Mutating a minibinder against an archaeal exosome protein

The target is an exosome protein from Archaea: MMSSRVTPARMTLRAIVHATEDIEKVKKAIENVLGEKIELKTVRTKGYFGNEITILSGEVSKKKAIINLLTKIFSEKTNYEFLLSTLDDRIDEKLRLYIRLDKQEAYRGEMIVTEGDDVISLVISFNVYPKKKEILMKWLKELKKPHS

The starting minibinder is: MTYKERDEREYIKYLGNALESVKKADNEKDFEEALISLIELIELIIEQGLSGAFKPFKDELEDVKKKVKKHGISEEYLRRLDELMKEMEEELKN

Predicted complex (target, then binder):
């Protein structure tokens, strides 16, 4: 039986820690999004006005963790409507999906898709058969609660 | 503008800021710290999957770091760094 298949392959994330922020709070925001702790890399650099900023970054390769995260994001109605209305622009030519979550809401335990700048940025790659954007888009539109 | 392009613009901004830190360094210690920060940023770009073409830039910057540590800062190294930054900015836009 030849059917379409979509499998998450890898997710990367990043967040900016501004000079006035507590880095541990930003790490907690990331932990809340993921539902677990992961190893985070730090890059210290200078911001636009010479102020120091830190970029936190991480990677998730566990398929079930990525699916669980996507399901949580897409199951919230406001997120779903916003993501679907912008979905074509969020998927690149390598079939990677781009999502930005409000960093401050993530610290509070809320997963809110936003267009703001104060975010946790997610990029998810997928194995897609046949390798077509519309196959990935259909799969994403159908993300729903598992049978419960 | 696509969300990929938005990410690319952010990294171009970070690269520009890192280069300014290298150019502003008044001593060998500050220069080395700024260069380490730039190299780490490039590692991030590679690891985030934005461009595999950045590996040669990382390798050359590591070589410059070693040479500056051994021989001190020179105008030749500063000129080469500026060229590399321009190439990286152009590569990221593609």
């Amino acid at each position: 039986m030849m059917s379409s298949r979509v499998t998450p392959a890898r997710m990367t994330l990043r967040a900016i820690v501004h000079a006035t922020e507590d880095i541990e709070k930003v790490k907690k925001a990331i932990e809340n999004v993921l539902g677990e702790k992961i190893e985070l890399k730090t890059v210290r650099t200078k911001g636009y006005f010479g102020n120091e900023i830190t970029i936190l970054s991480g990677e998730v390769s566990k398929k079930k963790a990525i699916i669980n995260l996507l399901t949580k994001i897409f199951s919230e109605k406001t997120n779903y409507e916003f993501l679907l209305s912008t979905l074509d622009d969020r998927i690149d030519e390598k079939l990677r999906l781009y999502i930005r979550l409000d960093k401050q809401e993530a610290y509070r335990g809320e997963m809110i898709v936003t267009e703001g700048d104060d975010v946790i940025s997610l990029v998810i790659s997928f194995n897609v058969y046949p390798k077509k954007k519309e196959i990935l888009m259909k799969w994403l539109k159908e993300l729903k609660k598992p049978h419960s | 503008m696509t969300y990929k392009e938005r990410d690319e613009r952010e990294y171009i901004k970070y690269l520009g800021n890192a280069l300014e830190s290298v150019k502003k360094a008044d001593n060998e210690k500050d220069f080395e710290e700024a260069l380490i920060s730039l190299i780490e940023l490039i590692e991030l770009i590679i690891e985030q999957g934005l461009s595999g073409a950045f590996k040669p830039f990382k390798d050359e910057l590591e070589d410059v770091k070693k040479k500056v540590k051994k021989h001190g800062i020179s105008e030749e190294y500063l000129r080469r760094l500026d060229e590399l930054m321009k190439e990286m900015e152009e590569e990221l836009k593609n």

Every structure and binding effect described here is computed, not measured.

1. What does Y11T/L41R do to the starting design? It ranks far lower, so the start remains the parent. In the parent, Y11 on the binder's first helix rests against target R14, and L41 on the second helix against target V43. The mutations shrink an aromatic side chain and put a charge beside a hydrophobic strand residue. Either could be costly, but the candidate has no reliable docked structure to show which.

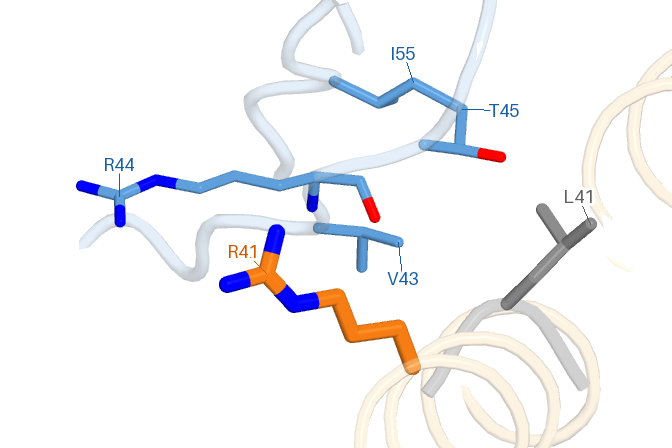
L41R, with the candidate laid onto the parent's pose, showing the old side chain in gray, the new one in orange, and target V43, R44, T45 and I55 in blue. These views use one predicted model apiece and draw its polar contacts as dashes; some don't hold up in repeat predictions, and the text doesn't count them.

2. How does Y14F/L44R fare? The result is a predicted loss. On the first helix, F14 keeps the tyrosine's contacts with target I16 and I55 and adds I53. On the second, L44 had packed against target I55, whereas R44 lies against V43 and close to the positive K41. Trading a hydrophobic contact for charge repulsion seems the likelier cause, though the two mutations are not tested separately.

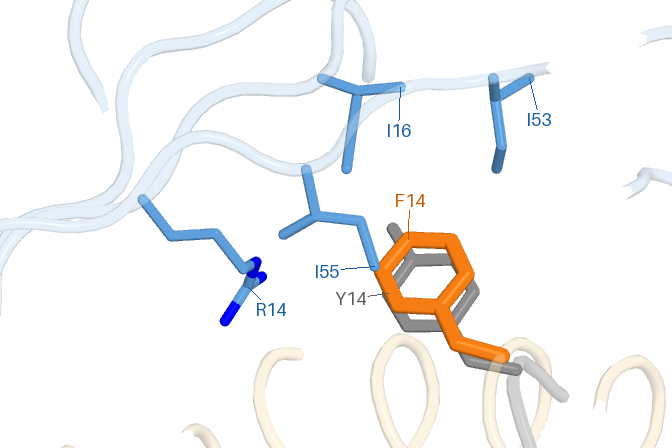
Y14F beside target R14, I16, I53 and I55.

3. What about Y3T/L44E? This candidate ranks far below the parent and cannot be placed on the target with confidence. Binder Y3, early in the first helix, normally nestles among target D89, R90, Y98 and E115, hydrogen bonding to R90 and E115 and, backbone to backbone, to D89. Threonine probably cannot fill that space, while E44 puts a charge where leucine met target I55. Both may contribute.

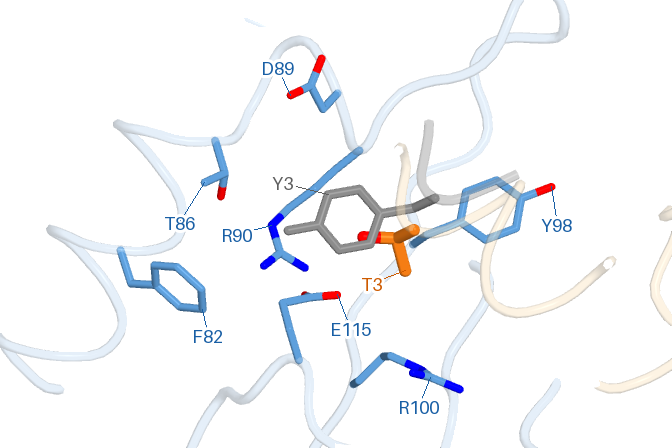
Y3T among target F82, T86, D89, R90, Y98, R100 and E115.

4. Where does N17Y/L50I land? It ranks about level with the parent and is not kept. N17 in the binder's first helix only grazes target K46, G47 and Y48, and tyrosine settles against them. In a binder loop, I50 gives up the faint contact L50 had with target R96. The extra packing brings no net predicted benefit in this pairing.

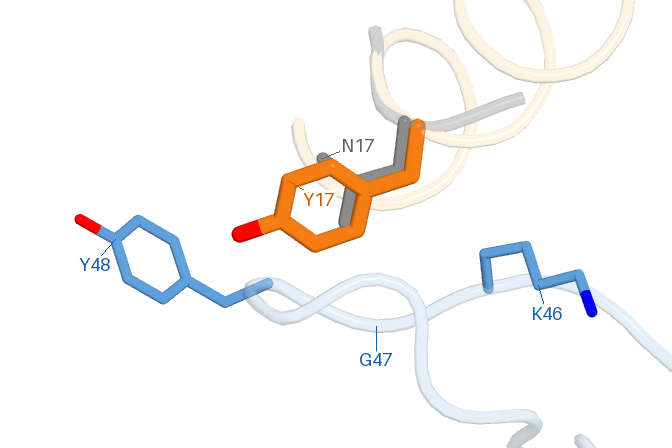
N17Y next to target K46, G47 and Y48.

5. What comes of E20H/A34D? It brings a predicted gain and becomes the parent. Binder position 20, in the first helix, has no lasting target contact before or after. D34, in the second, just reaches target K46, where alanine made no steady contact. Elsewhere, binder S21 now packs against K46, and binder E10 sits near the like-charged target D117. An acid near a lysine may help, but such thin contacts do not fully explain the gain.

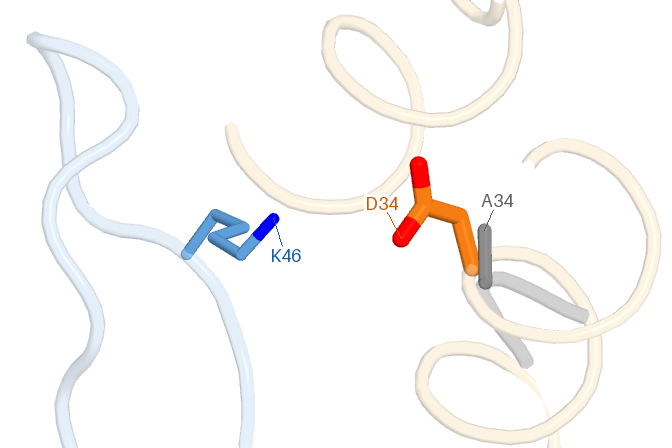
A34D with target K46.

6. How does the new parent respond to T2H/A18W? With a large predicted loss. Binder position 2, in the opening loop, only brushes target D89 either way. In the first helix, A18 scarcely met target T45 and K46, while W18 presses on both and hydrogen bonds to T45. Other contacts shift: binder K4 gains a salt bridge to target D92, but binder D7 and N17 lose their packing against target Y98 and G47, respectively. The bulky ring may disturb how the helix sits.

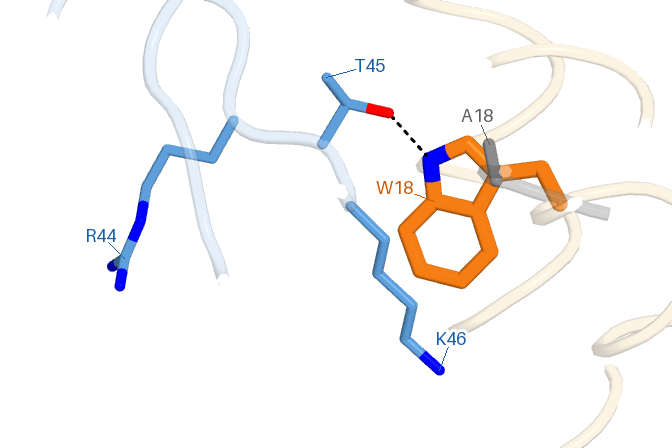
A18W alongside target R44, T45 and K46.

7. What happens with Y11F/L41M? The candidate ranks much lower, and no dependable pose emerges. In the parent, binder Y11 lies against target R14, while binder L41 now only skims target V43 and I55. The mutations remove a hydroxyl and exchange a branched hydrophobic side chain for a more flexible one. Both are chemically mild, and the parent's contacts do not explain so large a drop.

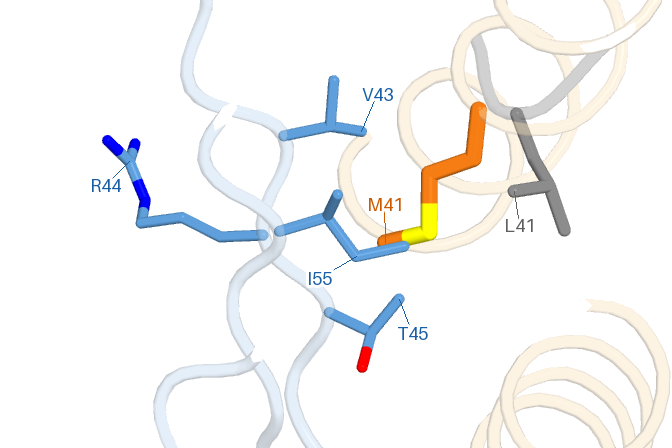
L41M near target V43, R44, T45 and I55.

8. What is the effect of Y3K/R6Q, both in the first helix? It ranks lower than the parent. K3 keeps the backbone bond to target D89 and forms a salt bridge with E115, but brings its positive charge near R90. Binder R6 had salt bridges to target E115 and D117 and hydrogen bonds to the backbone of E115 and G116, whereas Q6 hardly reaches R100 and E115. Losing that hold on an acidic loop plausibly matters, as may losing the aromatic ring.

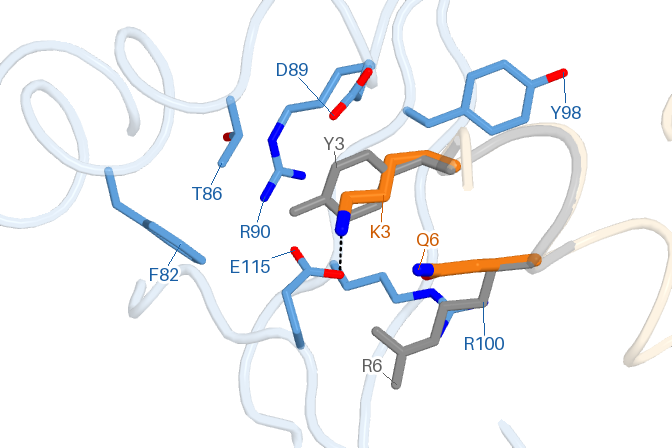
Y3K and R6Q with target F82, T86, D89, R90, Y98, R100 and E115.

9. How does E10D/S37P compare? The predicted loss is large, and the binder docks differently. E10 in the first helix had salt bridges to target R14 and R100, but the shorter D10 holds no steady contact. S37 in the second helix had hydrogen bonded to the backbone of target R44, while P37 packs against V43 and T45. Proline cannot donate that bond and tends to distort helices, so either mutation could have moved the binder.

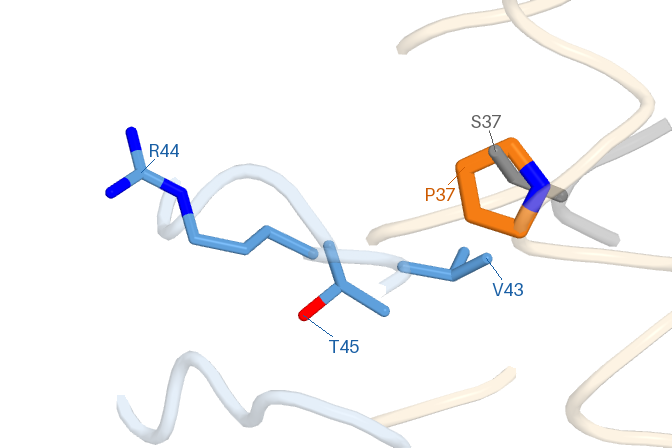
S37P with target V43, R44 and T45, the old binder laid onto the new pose.

10. And E47H/Q48E, at the end of the second helix? This pair ranks far lower. Binder E47 had a salt bridge to target K41 and a backbone hydrogen bond to R10, and H47 retains only a glancing contact with R10. Binder Q48 had hydrogen bonded to target T12, while E48 merely grazes T12 and S57. Even the backbone bond between binder Y3 and target D89 disappears, suggesting that the disturbance spreads across the interface.

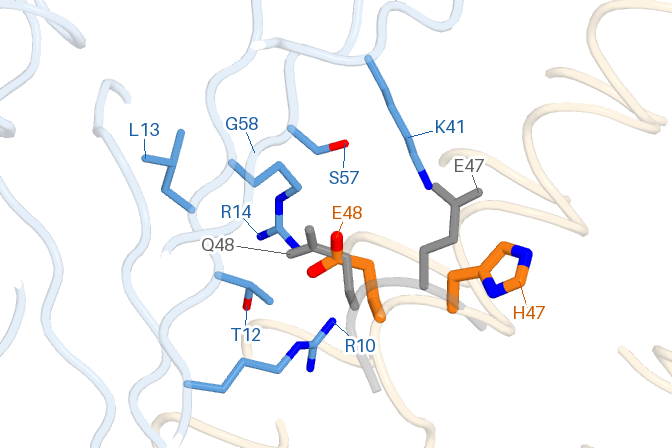
E47H and Q48E with target R10, T12, L13, R14, K41, S57 and G58.

11. What follows from E10L/G49H? A steep predicted loss, with no trustworthy structure of the complex. Leucine cannot make binder E10's salt bridges to target R14 and R100. G49, in the loop after the second helix, hydrogen bonds through its backbone to target R96, and histidine may not readily adopt the same backbone shape. Neither mutation can be singled out.

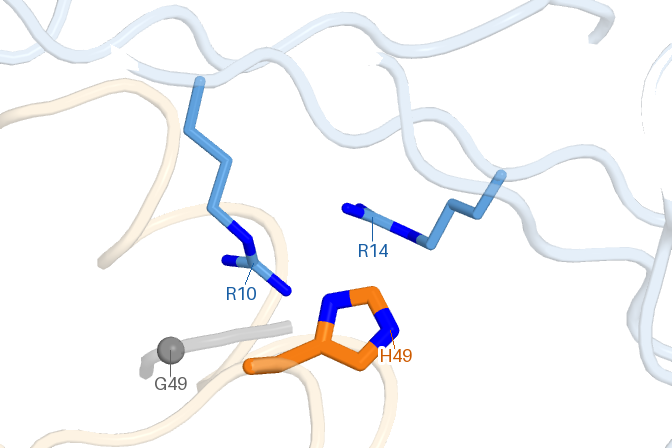
G49H with target R10 and R14, the candidate laid onto the parent's pose.

12. Does K4E/E47N change the ranking? Yes, it ranks lower. K4 in the binder's first helix pairs with target E93, although it also sits near the positive R96. E4 pairs with R96 instead and keeps its packing against D92 and Y98, but now shares D92's negative charge. Binder N47 loses both the salt bridge to target K41 and the backbone bond to R10. The new charge pair apparently does not cover these costs.

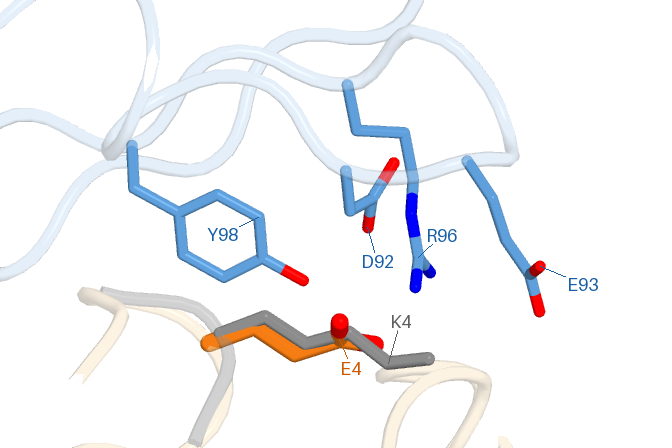
K4E among target D92, E93, R96 and Y98.

13. What if the pairing is K4E/N17G? This too is a predicted loss. Binder E4 again lies close to target D92, this time without a salt bridge to R96. G17 only brushes the stretch where asparagine packed against target G47 and Y48. Binder E47, Q48 and G49 also lose their hydrogen bonds to target R10, T12 and R96, respectively. The shared K4E is a suspect, but it has not been tried alone.

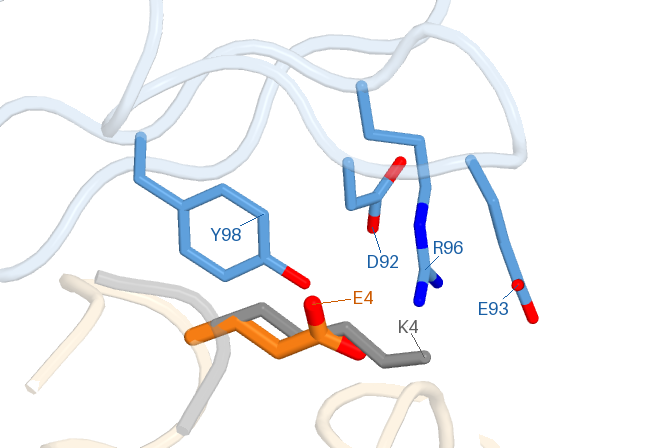
K4E in this candidate, with target D92, E93, R96 and Y98.

14. How does S21A/E28P turn out? It ranks far beneath the parent, and its placement on the target is uncertain. S21 in the binder's first helix had rested against target K46, and alanine removes its hydroxyl. E28 has no stable target contact, so a proline there might act through the shape of the second helix. The contacts leave the size of the loss unexplained.

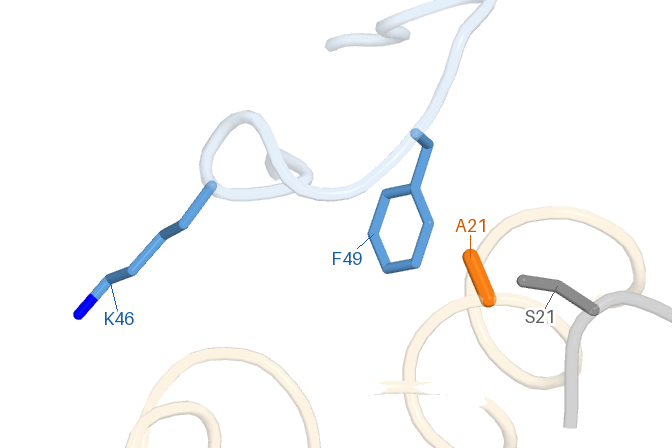
S21A beside target K46 and F49.

15. Where does Y3D/Q48L leave the design? At a predicted loss. Binder D3 forms salt bridges with target R90 and R100, but gives up tyrosine's broad packing and the backbone bond to D89. Nearby, binder R6 loses its bonds to target G116 and D117. Binder L48 still touches target T12, without the hydrogen bond. Charge pairing at position 3 seems a poor substitute for the ring, although L48 may share the blame.

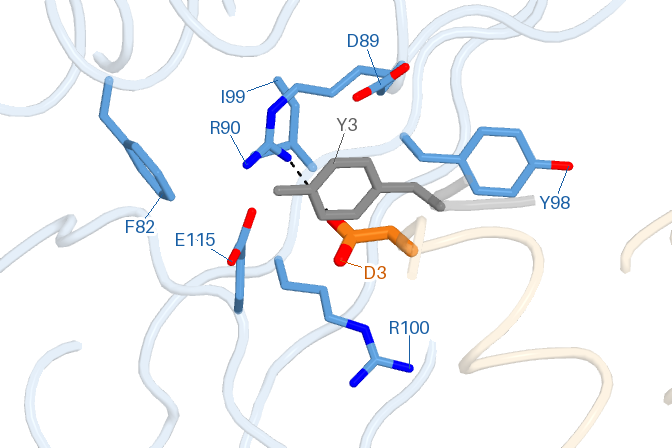
Y3D with target F82, D89, R90, Y98, I99, R100 and E115.

16. What does Y11F/N17G yield? It ranks higher, and both mutations pass into the new parent. Binder F11 packs against target R14 as tyrosine did. G17 makes only light contact with target K46, G47 and Y48, while binder H20 now lies against Y48, perhaps because glycine leaves room. Binder Q48 loses its contacts with target T12. Each mutation appeared earlier in a lower-ranked pair, which suggests that their partners, L41M and K4E, were responsible or that the effects depend on the combination.

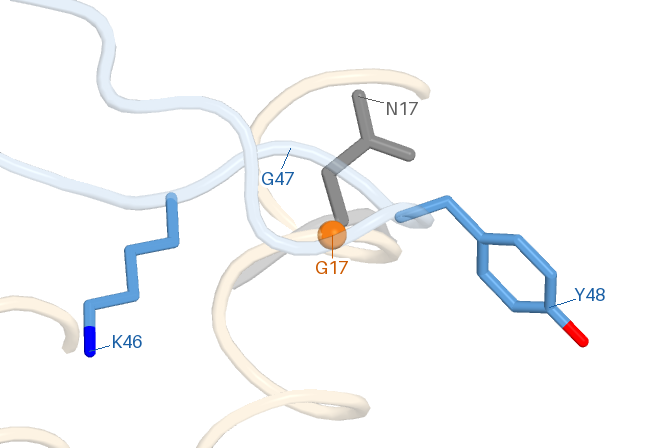
N17G next to target K46, G47 and Y48.

17. How does K4E/D30E do on this parent? It ranks lower and is dropped. In the second helix, E30 gains a salt bridge to target K46, where D30 had no steady contact. Binder E4 again loses the pairing with target E93 and sits near D92. Binder S51 gains hydrogen bonds to target D92 and R96, while binder E47 and Q48 lose theirs to target R10 and L13. The recurring pattern suggests that an acid suits position 4 poorly.

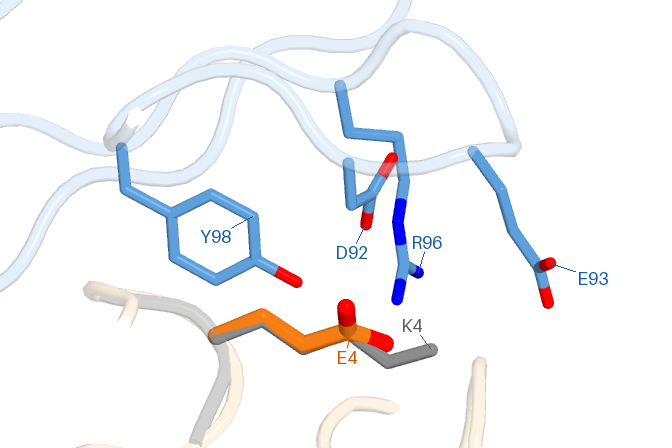
K4E shown against target D92, E93, R96 and Y98.

The best design is candidate 16, which carries Y11F/N17G/E20H/A34D, has a confidently predicted interface and ranks far higher than the start: MTYKERDEREFIKYLGGALHSVKKADNEKDFEEDLISLIELIELIIEQGLSGAFKPFKDELEDVKKKVKKHGISEEYLRRLDELMKEMEEELKN

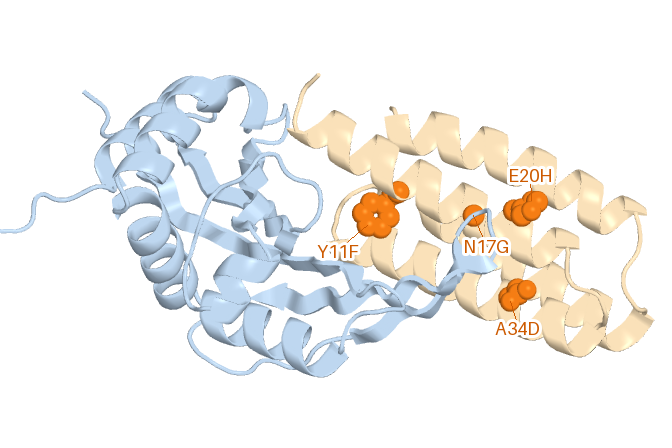
The whole final complex, with the target in pale blue, the binder in pale orange and the side chains that differ from the start as orange spheres.

So what does this target want from a binder? Along the first helix, the predictions favor tyrosine at position 3, where it packs and hydrogen bonds around target R90, Y98 and E115. They also favor matched charges: binder K4 for target E93, binder R6 for target E115 and D117, and the acids D7 and E10 for target R14, with D7 also reaching R100. Aromatic rings at binder positions 11 and 14 cover target R14 and the hydrophobic patch of I16, I53 and I55.

Beside the target stretch from K46 to Y48, the favored design has small residues at 17, 18 and 21, together with H20 and D34, though its mutations arrived in pairs and none earns credit alone. On the second helix, it keeps S37 for the backbone of target R44, leucines at 41 and 44 near target V43 and I55, and E47 for target K41 and R10. Just beyond, the backbone of binder G49 meets target R96.

The predictions disfavor pairs of mutations that replace binder Y3 or E47, reverse the charge at 4, shorten or remove the acid at 10, put charge at 41 or 44, add bulk at 18, or place proline in the second helix. A new salt bridge or extra packing is not enough to raise a design's rank, particularly when established contacts are lost along the way.